The target is ClpS, the bacterial ATP-dependent Clp protease adapter protein.

Target sequence: MIVAESTPRQKQSPQTAAQTQPAEAWRVVVLNDPVNRMSYVVMVLRRVFGFDEPRARQHMLQVHEQGRSIVWTGTREQAEAHLFSLHQWHLTAIIQADETS

Starting binder sequence: SKKEQRLILFLQLFKLLIKLLEKNGVDKKDIEELKEEYKEVKKTGEIPVKTAEHILKVIKKAKEINKNNPKVVRFLSVLEDEFEDLKKKVQ

Structure prediction before any mutation:
């Protein structure tokens, strides 16, 4: 007797996950404080978030031009950990719930 | 909750503002009044509209005091926009 399944089960679509509440999304936001140099902001973003240089520079330019940049989105607990890290590096940052989610 | 989310944001911005004001020539009485209001909001978890209004008034004073320092004025303007938005949400 062959017990082979005709189709192996691939990834299930997360239909059961549709019954769970989405994780609350929290943003980590770097602000344009009047003290920190642009090159320092780039270095910290690379160290804390592992960004490559072009991506870190893009965020730094957003901070410079727009006053702020969203550098991370995820769970509140992880956002708080990133915030602590940014504060250890003396960047000005906040966390903020994603109001559109 | 939305109330908790607003409180978390408000307290972070308020603390940043107080530090900025201390470094940028704002009258000590204004700073001490804001520090007491910060402690009260942190203790009660409530954001009085009167506190948001006071913050905005002091920001306008700080912008005038620092009008020749564009980096400070720009940062104050970012904070001002955030506090205006938060004031609308607590009314």
């Amino acid at each position: 007797m062959i017990v082979a399944e005709s189709t192996p089960r691939q990834k299930q679509s997360p239909q059961t996950a549709a019954q769970t509440q989405p994780a609350e999304a929290w943003r980590v936001v770097v602000l344009n404080d009047p003290v920190n140099r642009m090159s320092y902001v780039v270095m910290v973003l690379r160290r804390v978030f592992g960004f490559d240089e072009p991506r870190a520079r893009q965020h730094m330019l957003q901070v410079h031009e727009q006053g702020r940049s969203i550098v991370w989105t995820g769970t509140r607990e992880q956002a708080e950990a990133h915030l602590f890290s940014l504060h250890q590096w003396h960047l000005t940052a906040i966390i903020q719930a994603d109001e559109t989610s | 909750s939305k109330k908790e989310q607003r409180l978390i944001l408000f307290l972070q911005l308020f603390k940043l503002l107080i530090k900025l004001l201390e470094k940028n020539g704002v009258d000590k009485k204004d700073i001490e009044e804001l520090k007491e209001e910060y402690k009260e909001v942190k203790k009660t978890g409530e954001i009085p509209v009167k506190t948001a209004e006071h913050i905005l008034k002091v920001i306008k004073k700080a912008k005038e005091i620092n009008k020749n320092n564009p980096k400070v004025v720009r940062f104050l303007s970012v904070l001002e926009d955030e506090f205006e938005d938060l004031k609308k949400k607590v009314q």

Every structure and binding outcome described here is a computed prediction, not a measurement.

## Design 1: F75G

The binder's F75, in helix 4, rests against the target's L31, N32, D33 and P34. Is F75G predicted to disrupt association with the target?

Yes, modelled association is disrupted, and the starting sequence remains the working design. Glycine only grazes N32, and the binder's Q5 loses its hydrogen bond to the target's E24. Removing the ring probably leaves this patch uncovered, and glycine may also loosen the helix.

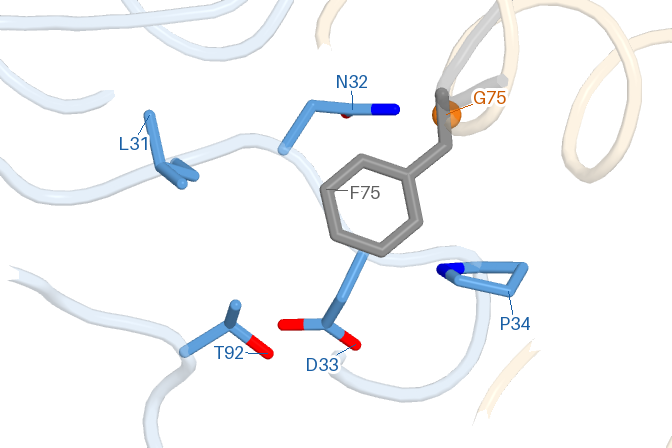
F75G beside the target's L31, N32, D33 and P34, with the old side chain in gray, the new one in orange and target residues in blue. Only one of the repeated predictions is pictured each time, with dashes for its possible hydrogen bonds; the text goes by what most predictions agree on, which may be fewer bonds.

## Design 2: V78T

The binder's V78, also in helix 4, lightly brushes the target's G67. Does V78T reduce the predicted affinity?

No, it raises it, and this becomes the working design. T78 forms a hydrogen bond to the target's N32. Threonine is shaped much like valine but carries a hydroxyl group, so it likely gains a polar partner without needing more room.

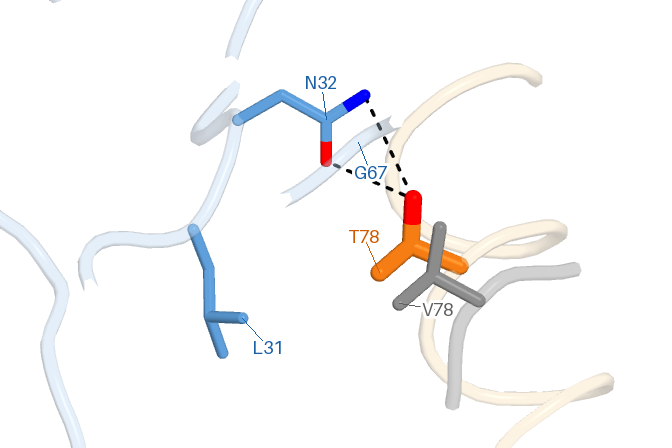
V78T with the target's L31, N32 and G67.

## Design 3: R74K

The binder's R74, in helix 4, makes only glancing contact with the target's N32 and H64. Is the R74K variant predicted to improve on the working design?

No, the two are roughly equal, so R74 stays. K74 forms a hydrogen bond to the backbone of the target's H64, and the binder's K89 pairs with the target's E99. Exchanging one long, positive side chain for another seems to matter little at this marginal contact.

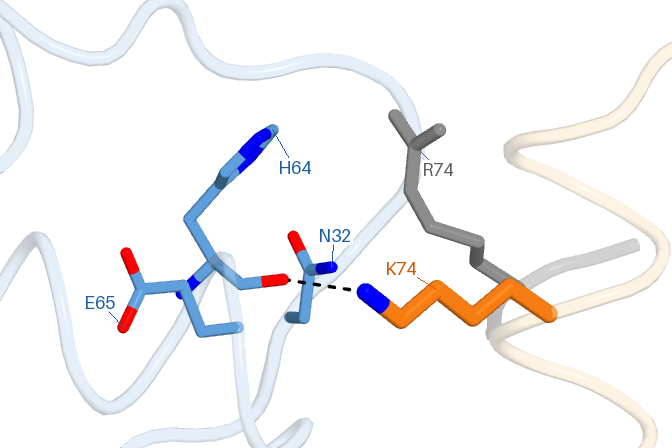
R74K near the target's N32, H64 and E65.

## Design 4: Q5N and A52I

The binder's Q5, in helix 1, hydrogen-bonds to the target's E24 and lies against W26 and A97. The binder's A52, in helix 3, has no lasting contact with the target. Is the variant with Q5N and A52I expected to be a stronger binder?

Yes, it is predicted to be stronger, and both mutations enter the working design. N5 keeps the same partners, I52 makes no lasting target contact either, and the binder's K89 forms a salt bridge with the target's E99. The contacts offer no clear explanation, and neither mutation can be credited alone.

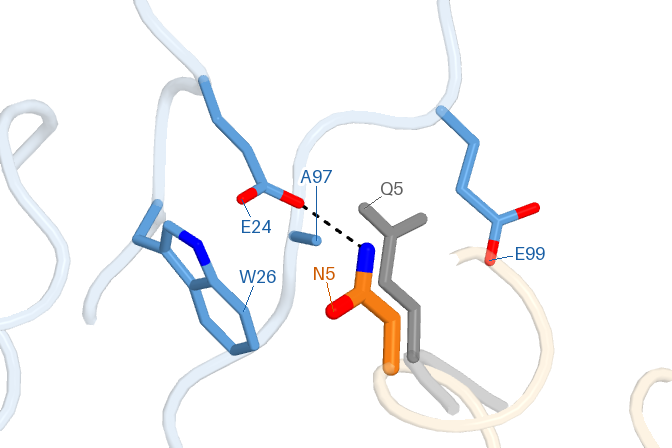
Q5N among the target's E24, W26, A97 and E99.

## Design 5: N5A

The binder's N5 now holds the hydrogen bond to the target's E24 and touches W26 and A97. Going by the predictions, should N5A be avoided?

Not necessarily; it is about neutral, and the working design keeps N5. Alanine retains the contact with W26 but gives up E24 and A97. The hydrogen bond therefore seems dispensable, although alanine's strong preference for helices could offset some of the loss.

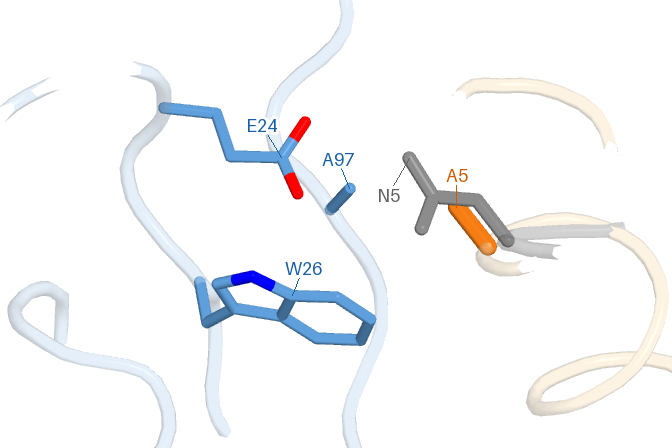
N5A with the target's E24, W26 and A97.

## Design 6: R74K

In the updated working design, the binder's R74 still just skims the target's N32 and H64. Does R74K make this a better or a worse binder in the model?

Neither; predicted binding stays comparable, and R74 is retained. This time K74 hydrogen-bonds to the backbone of the target's E65, while the binder's R6 forms a salt bridge with the target's E99. The lysine's change of partner suggests a mobile side chain whose hydrogen bonds add little.

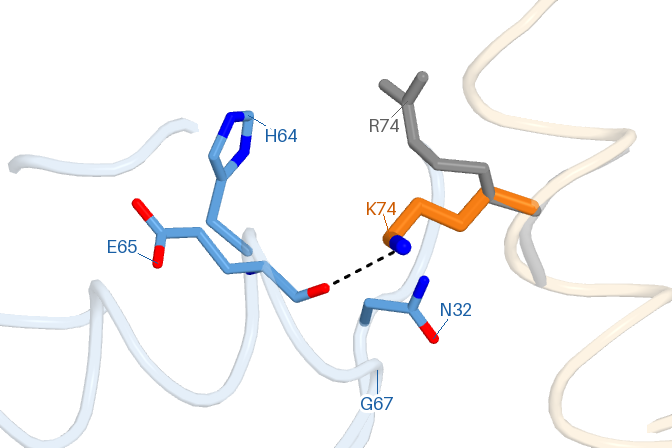
R74K beside the target's N32, H64, E65 and G67.

## Design 7: T78R

The binder's T78 forms a hydrogen bond with the target's N32. Is T78R expected to disrupt association?

Yes, predicted association suffers, so T78 stays. R78 presses against the target's R68, bringing positive charges together. The binder's E82 loses its salt bridge to R68, and its L13 and F75 lose contact with the target's I94 and T92, respectively. Repulsion and extra bulk probably shift the binder, on top of the lost hydrogen bond.

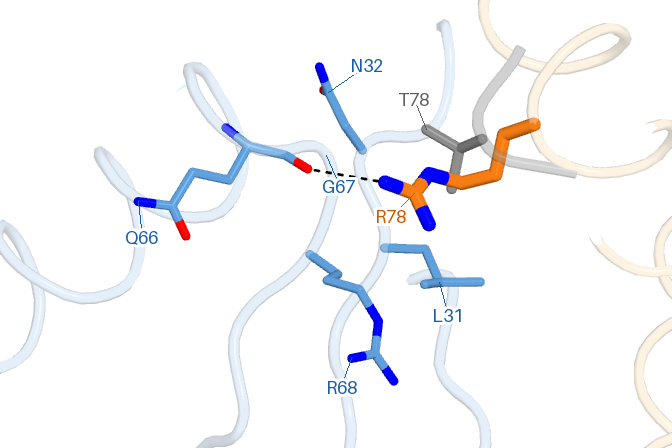
T78R with the target's N32, Q66, G67 and R68.

## Design 8: F75H

In the working design, the binder's F75 covers the target's L31, N32, D33, P34 and T92. Does F75H reduce the computed affinity?

Yes, it reduces it, and F75 is kept. Histidine still lies on N32, D33 and P34 and adds a hydrogen bond to the N32 backbone, but it no longer reaches L31 or T92. Together with the glycine result, this suggests that broad nonpolar coverage is worth more here than a new hydrogen bond.

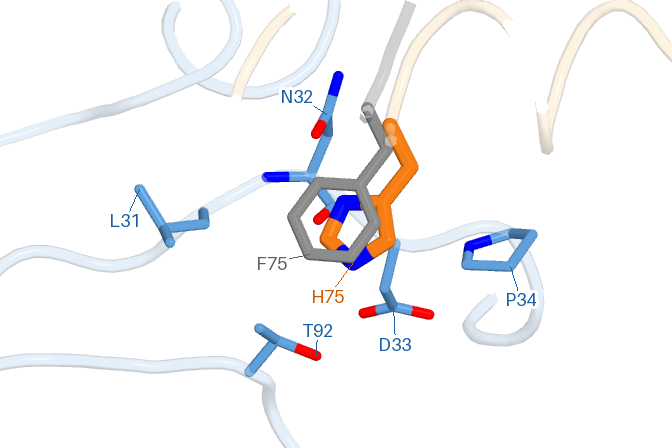
F75H against the target's L31, N32, D33, P34 and T92.

## Design 9: L16V

The binder's L16, in helix 1, sits against the target's T92. Is the L16V variant predicted to be an improvement on the working design?

No, it is a large step backward and is set aside. V16 still touches T92, so the contacts alone do not explain the drop. Valine is a carbon smaller than leucine and may leave the space underfilled.

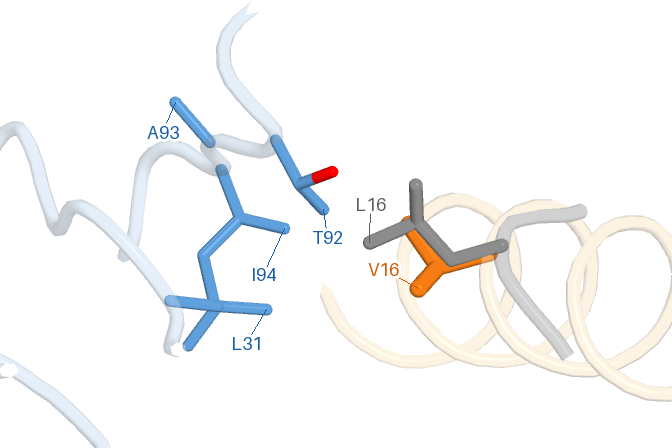
L16V near the target's L31, T92, A93 and I94.

## Design 10: Q12A

The binder's Q12, in helix 1, lies along the target's I94 and hydrogen-bonds to the backbone of I95. Is the Q12A variant a stronger binder in the prediction?

No, it is predicted to be far weaker, and Q12 stays. The binder cannot be placed reliably on the target, so no new contacts can be described. Alanine has neither the reach nor the amide of glutamine, which probably anchors helix 1 to this target strand.

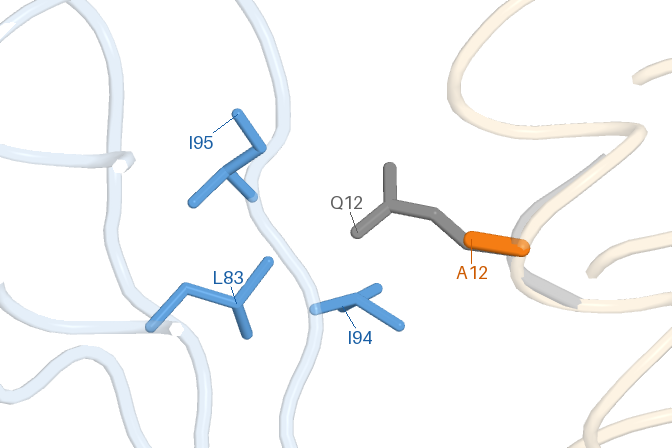
Q12A, laid onto the earlier design's pose, with the target's L83, I94 and I95.

## Design 11: I8W

The binder's I8, in helix 1, nestles against the target's W26. Do the predictions suggest avoiding I8W?

Yes, predicted binding drops sharply, and the mutation is discarded. No dependable bound arrangement emerges. Aromatic rings can stack well, but tryptophan is much larger than isoleucine and may simply not fit beside W26.

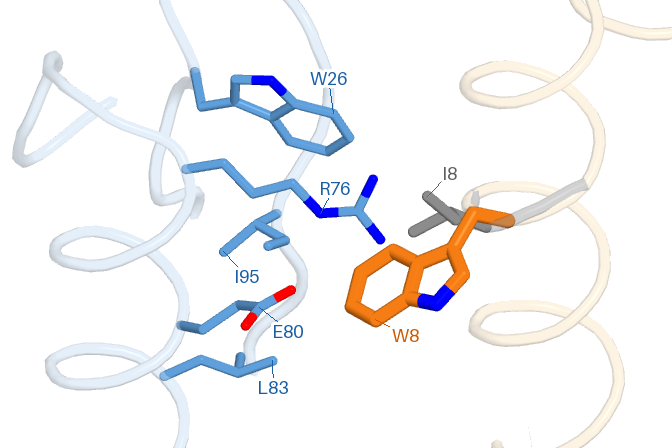
I8W with the target's W26, R76, E80, L83 and I95.

## Design 12: L16I

The binder's L16 remains in contact with the target's T92. Does L16I give a better or a worse predicted binder?

A better one, and it becomes the working design. I16 also rests on T92, while the binder's F75 loses its own contact with that residue. The contacts do not account for the gain. Isoleucine branches near the backbone as valine does but keeps leucine's volume, so a good fit may depend on both size and shape.

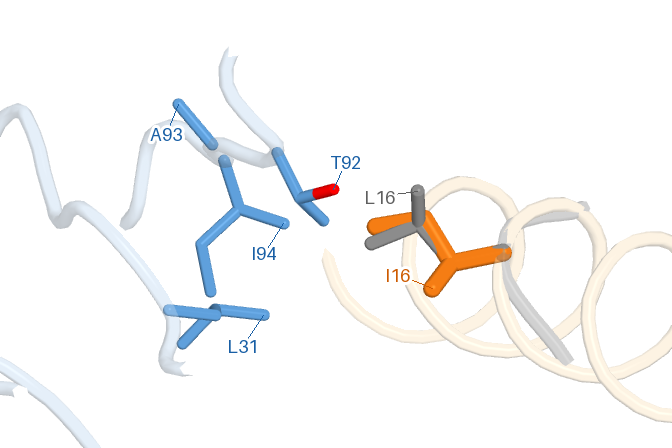
L16I beside the target's L31, T92, A93 and I94.

## Design 13: Q12E and F75L

The binder's Q12 engages the target's I94 and the I95 backbone, while its F75 spans the target's L31 through P34. Are Q12E and F75L together predicted to disrupt association?

Yes, severely, and neither is carried forward. The model finds no trustworthy placement for the binder. Glutamate cannot donate a hydrogen bond as glutamine can, and leucine offers less surface than phenylalanine. Either or both could be responsible, since they are changed together.

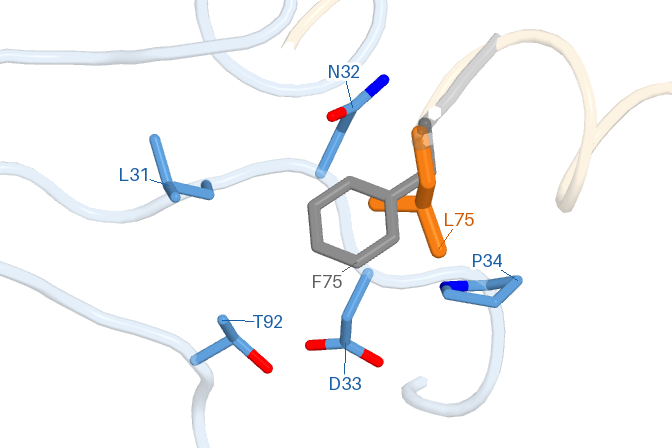
F75L, laid onto the earlier design's pose, with the target's L31, N32, D33, P34 and T92.

## Design 14: L20Y

The binder's L20, in helix 1, leans on the target's P34. Does L20Y reduce the expected affinity?

Yes, it reduces it greatly, so L20 stays. Tyrosine still touches P34, leaving no obvious cause among the contacts. Its larger, hydroxyl-bearing ring may be hard to accommodate between this target loop and the binder's own helices.

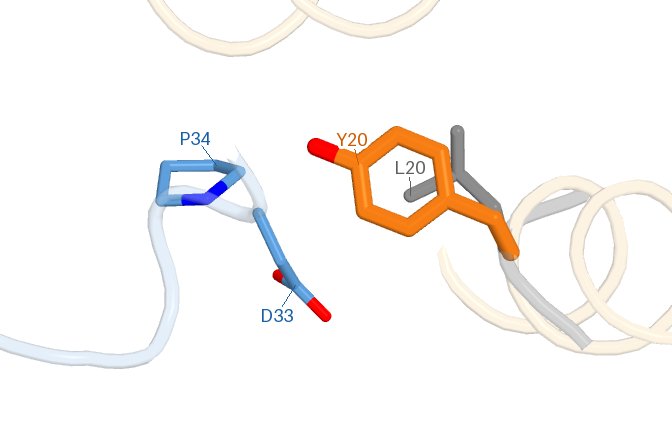
L20Y next to the target's D33 and P34.

## Design 15: I16G

The binder's I16 lies against the target's T92. Is the I16G variant predicted to improve on the working design?

No, it falls far behind, and I16 is retained. Glycine makes no lasting target contact. The binder's F75 regains the target's T92, but its T78 loses a contact with the target's G67. As with valine, too little side chain is the likely problem, and glycine may weaken the helix as well.

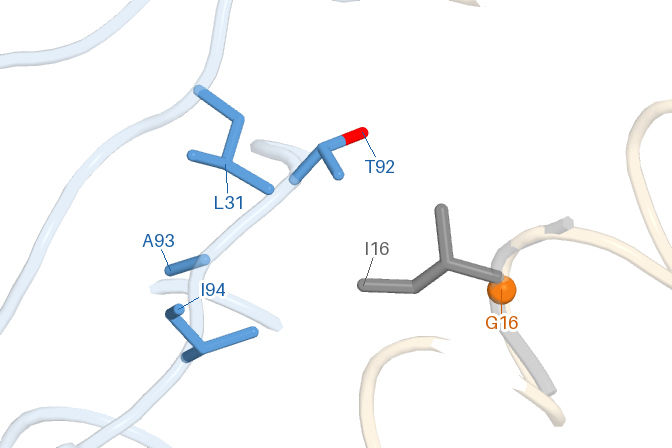
I16G with the target's L31, T92, A93 and I94.

## Design 16: L9I

The binder's L9, in helix 1, touches the target's Q96. Is the L9I variant expected to bind more strongly?

No, it is a weaker binder in the model, so L9 stays. I9 still meets Q96, and the binder's E4 even gains a salt bridge with the target's R76, so the contacts do not explain the loss. Isoleucine's branching may fit poorly here, although the same exchange helps at position 16.

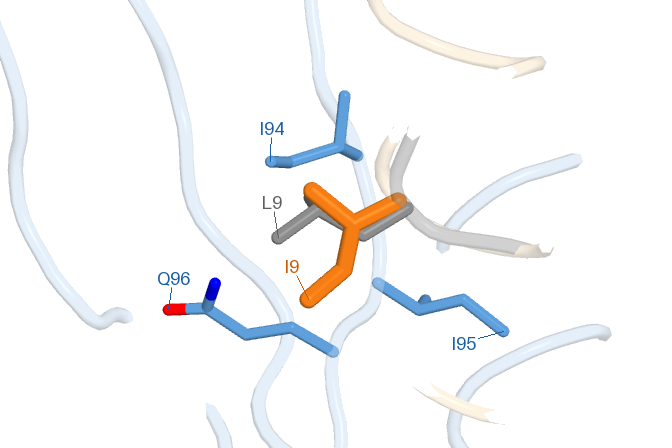
L9I beside the target's I94, I95 and Q96.

## Design 17: E4R

In the working design, the binder's E4, near the start of helix 1, only just reaches the target's R76. On the computed evidence, should E4R be avoided?

Not necessarily; it is roughly neutral, and E4 is left in place. R4 puts a positive charge near R76 at little apparent cost. Flexible side chains at the rim of an interface can often move apart into water, which may explain the contrast with T78R.

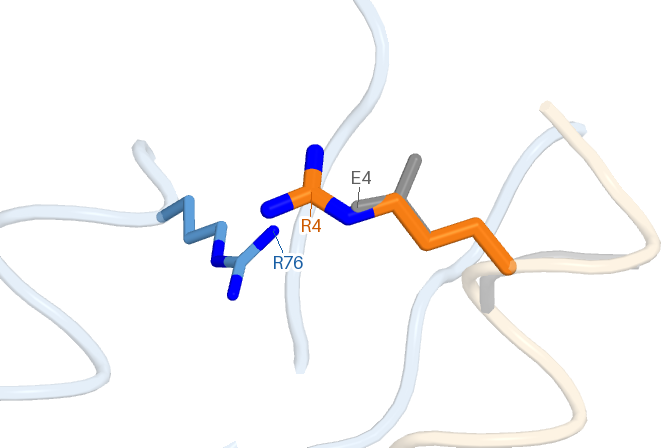
E4R near the target's R76.

## Design 18: Q12N

The binder's Q12 still rests on the target's I94 and hydrogen-bonds to the I95 backbone. Does Q12N make the binder better or worse in the prediction?

Much worse, so Q12 is kept, and the variant has no reliably modelled position on the target. Asparagine retains the amide but is a carbon shorter. Taken with the alanine result, this suggests that the site needs the amide delivered at glutamine's full length.

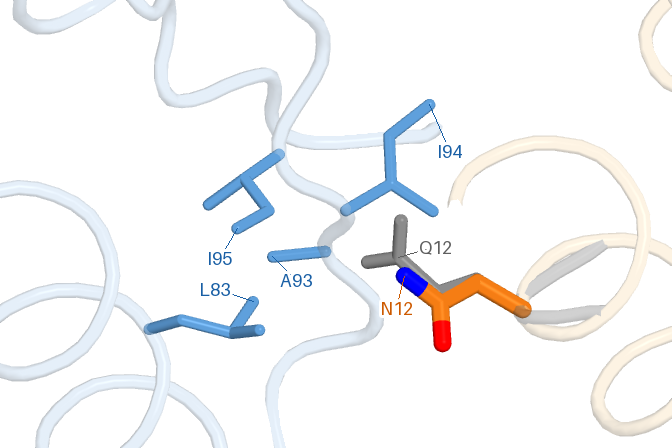
Q12N, laid onto the earlier design's pose, with the target's L83, A93, I94 and I95.

## What the predictions favor

The best design overall carries Q5N, L16I, A52I and V78T. It is predicted to bind far better than the starting sequence, with a confidently modelled interface.

Final binder sequence: SKKENRLILFLQLFKILIKLLEKNGVDKKDIEELKEEYKEVKKTGEIPVKTIEHILKVIKKAKEINKNNPKVVRFLSTLEDEFEDLKKKVQ

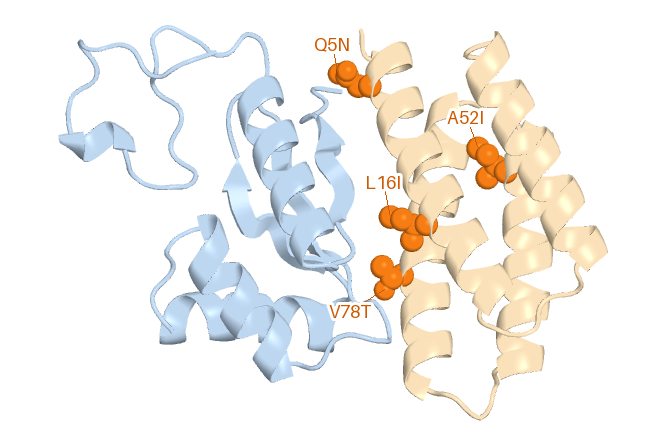
The whole final complex, with the target in pale blue, the binder in pale orange and side chains that differ from the start as orange spheres.

Binder helices 1 and 4 carry the interface. On helix 1, the predictions favor glutamine at position 12, reaching across the target's I94 to the I95 backbone. Around it they favor closely sized aliphatic side chains: the binder's I8 on the target's W26, L9 on Q96, I16 on T92 and L20 on P34.

On helix 4, they favor phenylalanine at position 75 over the target's L31 through P34, and a small polar threonine at 78 for the target's N32. The binder's positions 4, 5 and 74 tolerate the substitutions tried. Its R6, L13, K71, V72, E82 and K89 also contact the target, but their importance is untested.

The predictions argue against shortening the binder's side chains at 12 or 16, placing large aromatic rings at 8 or 20, using isoleucine at 9, giving up nonpolar surface at 75, and putting arginine at 78 beside the target's R68.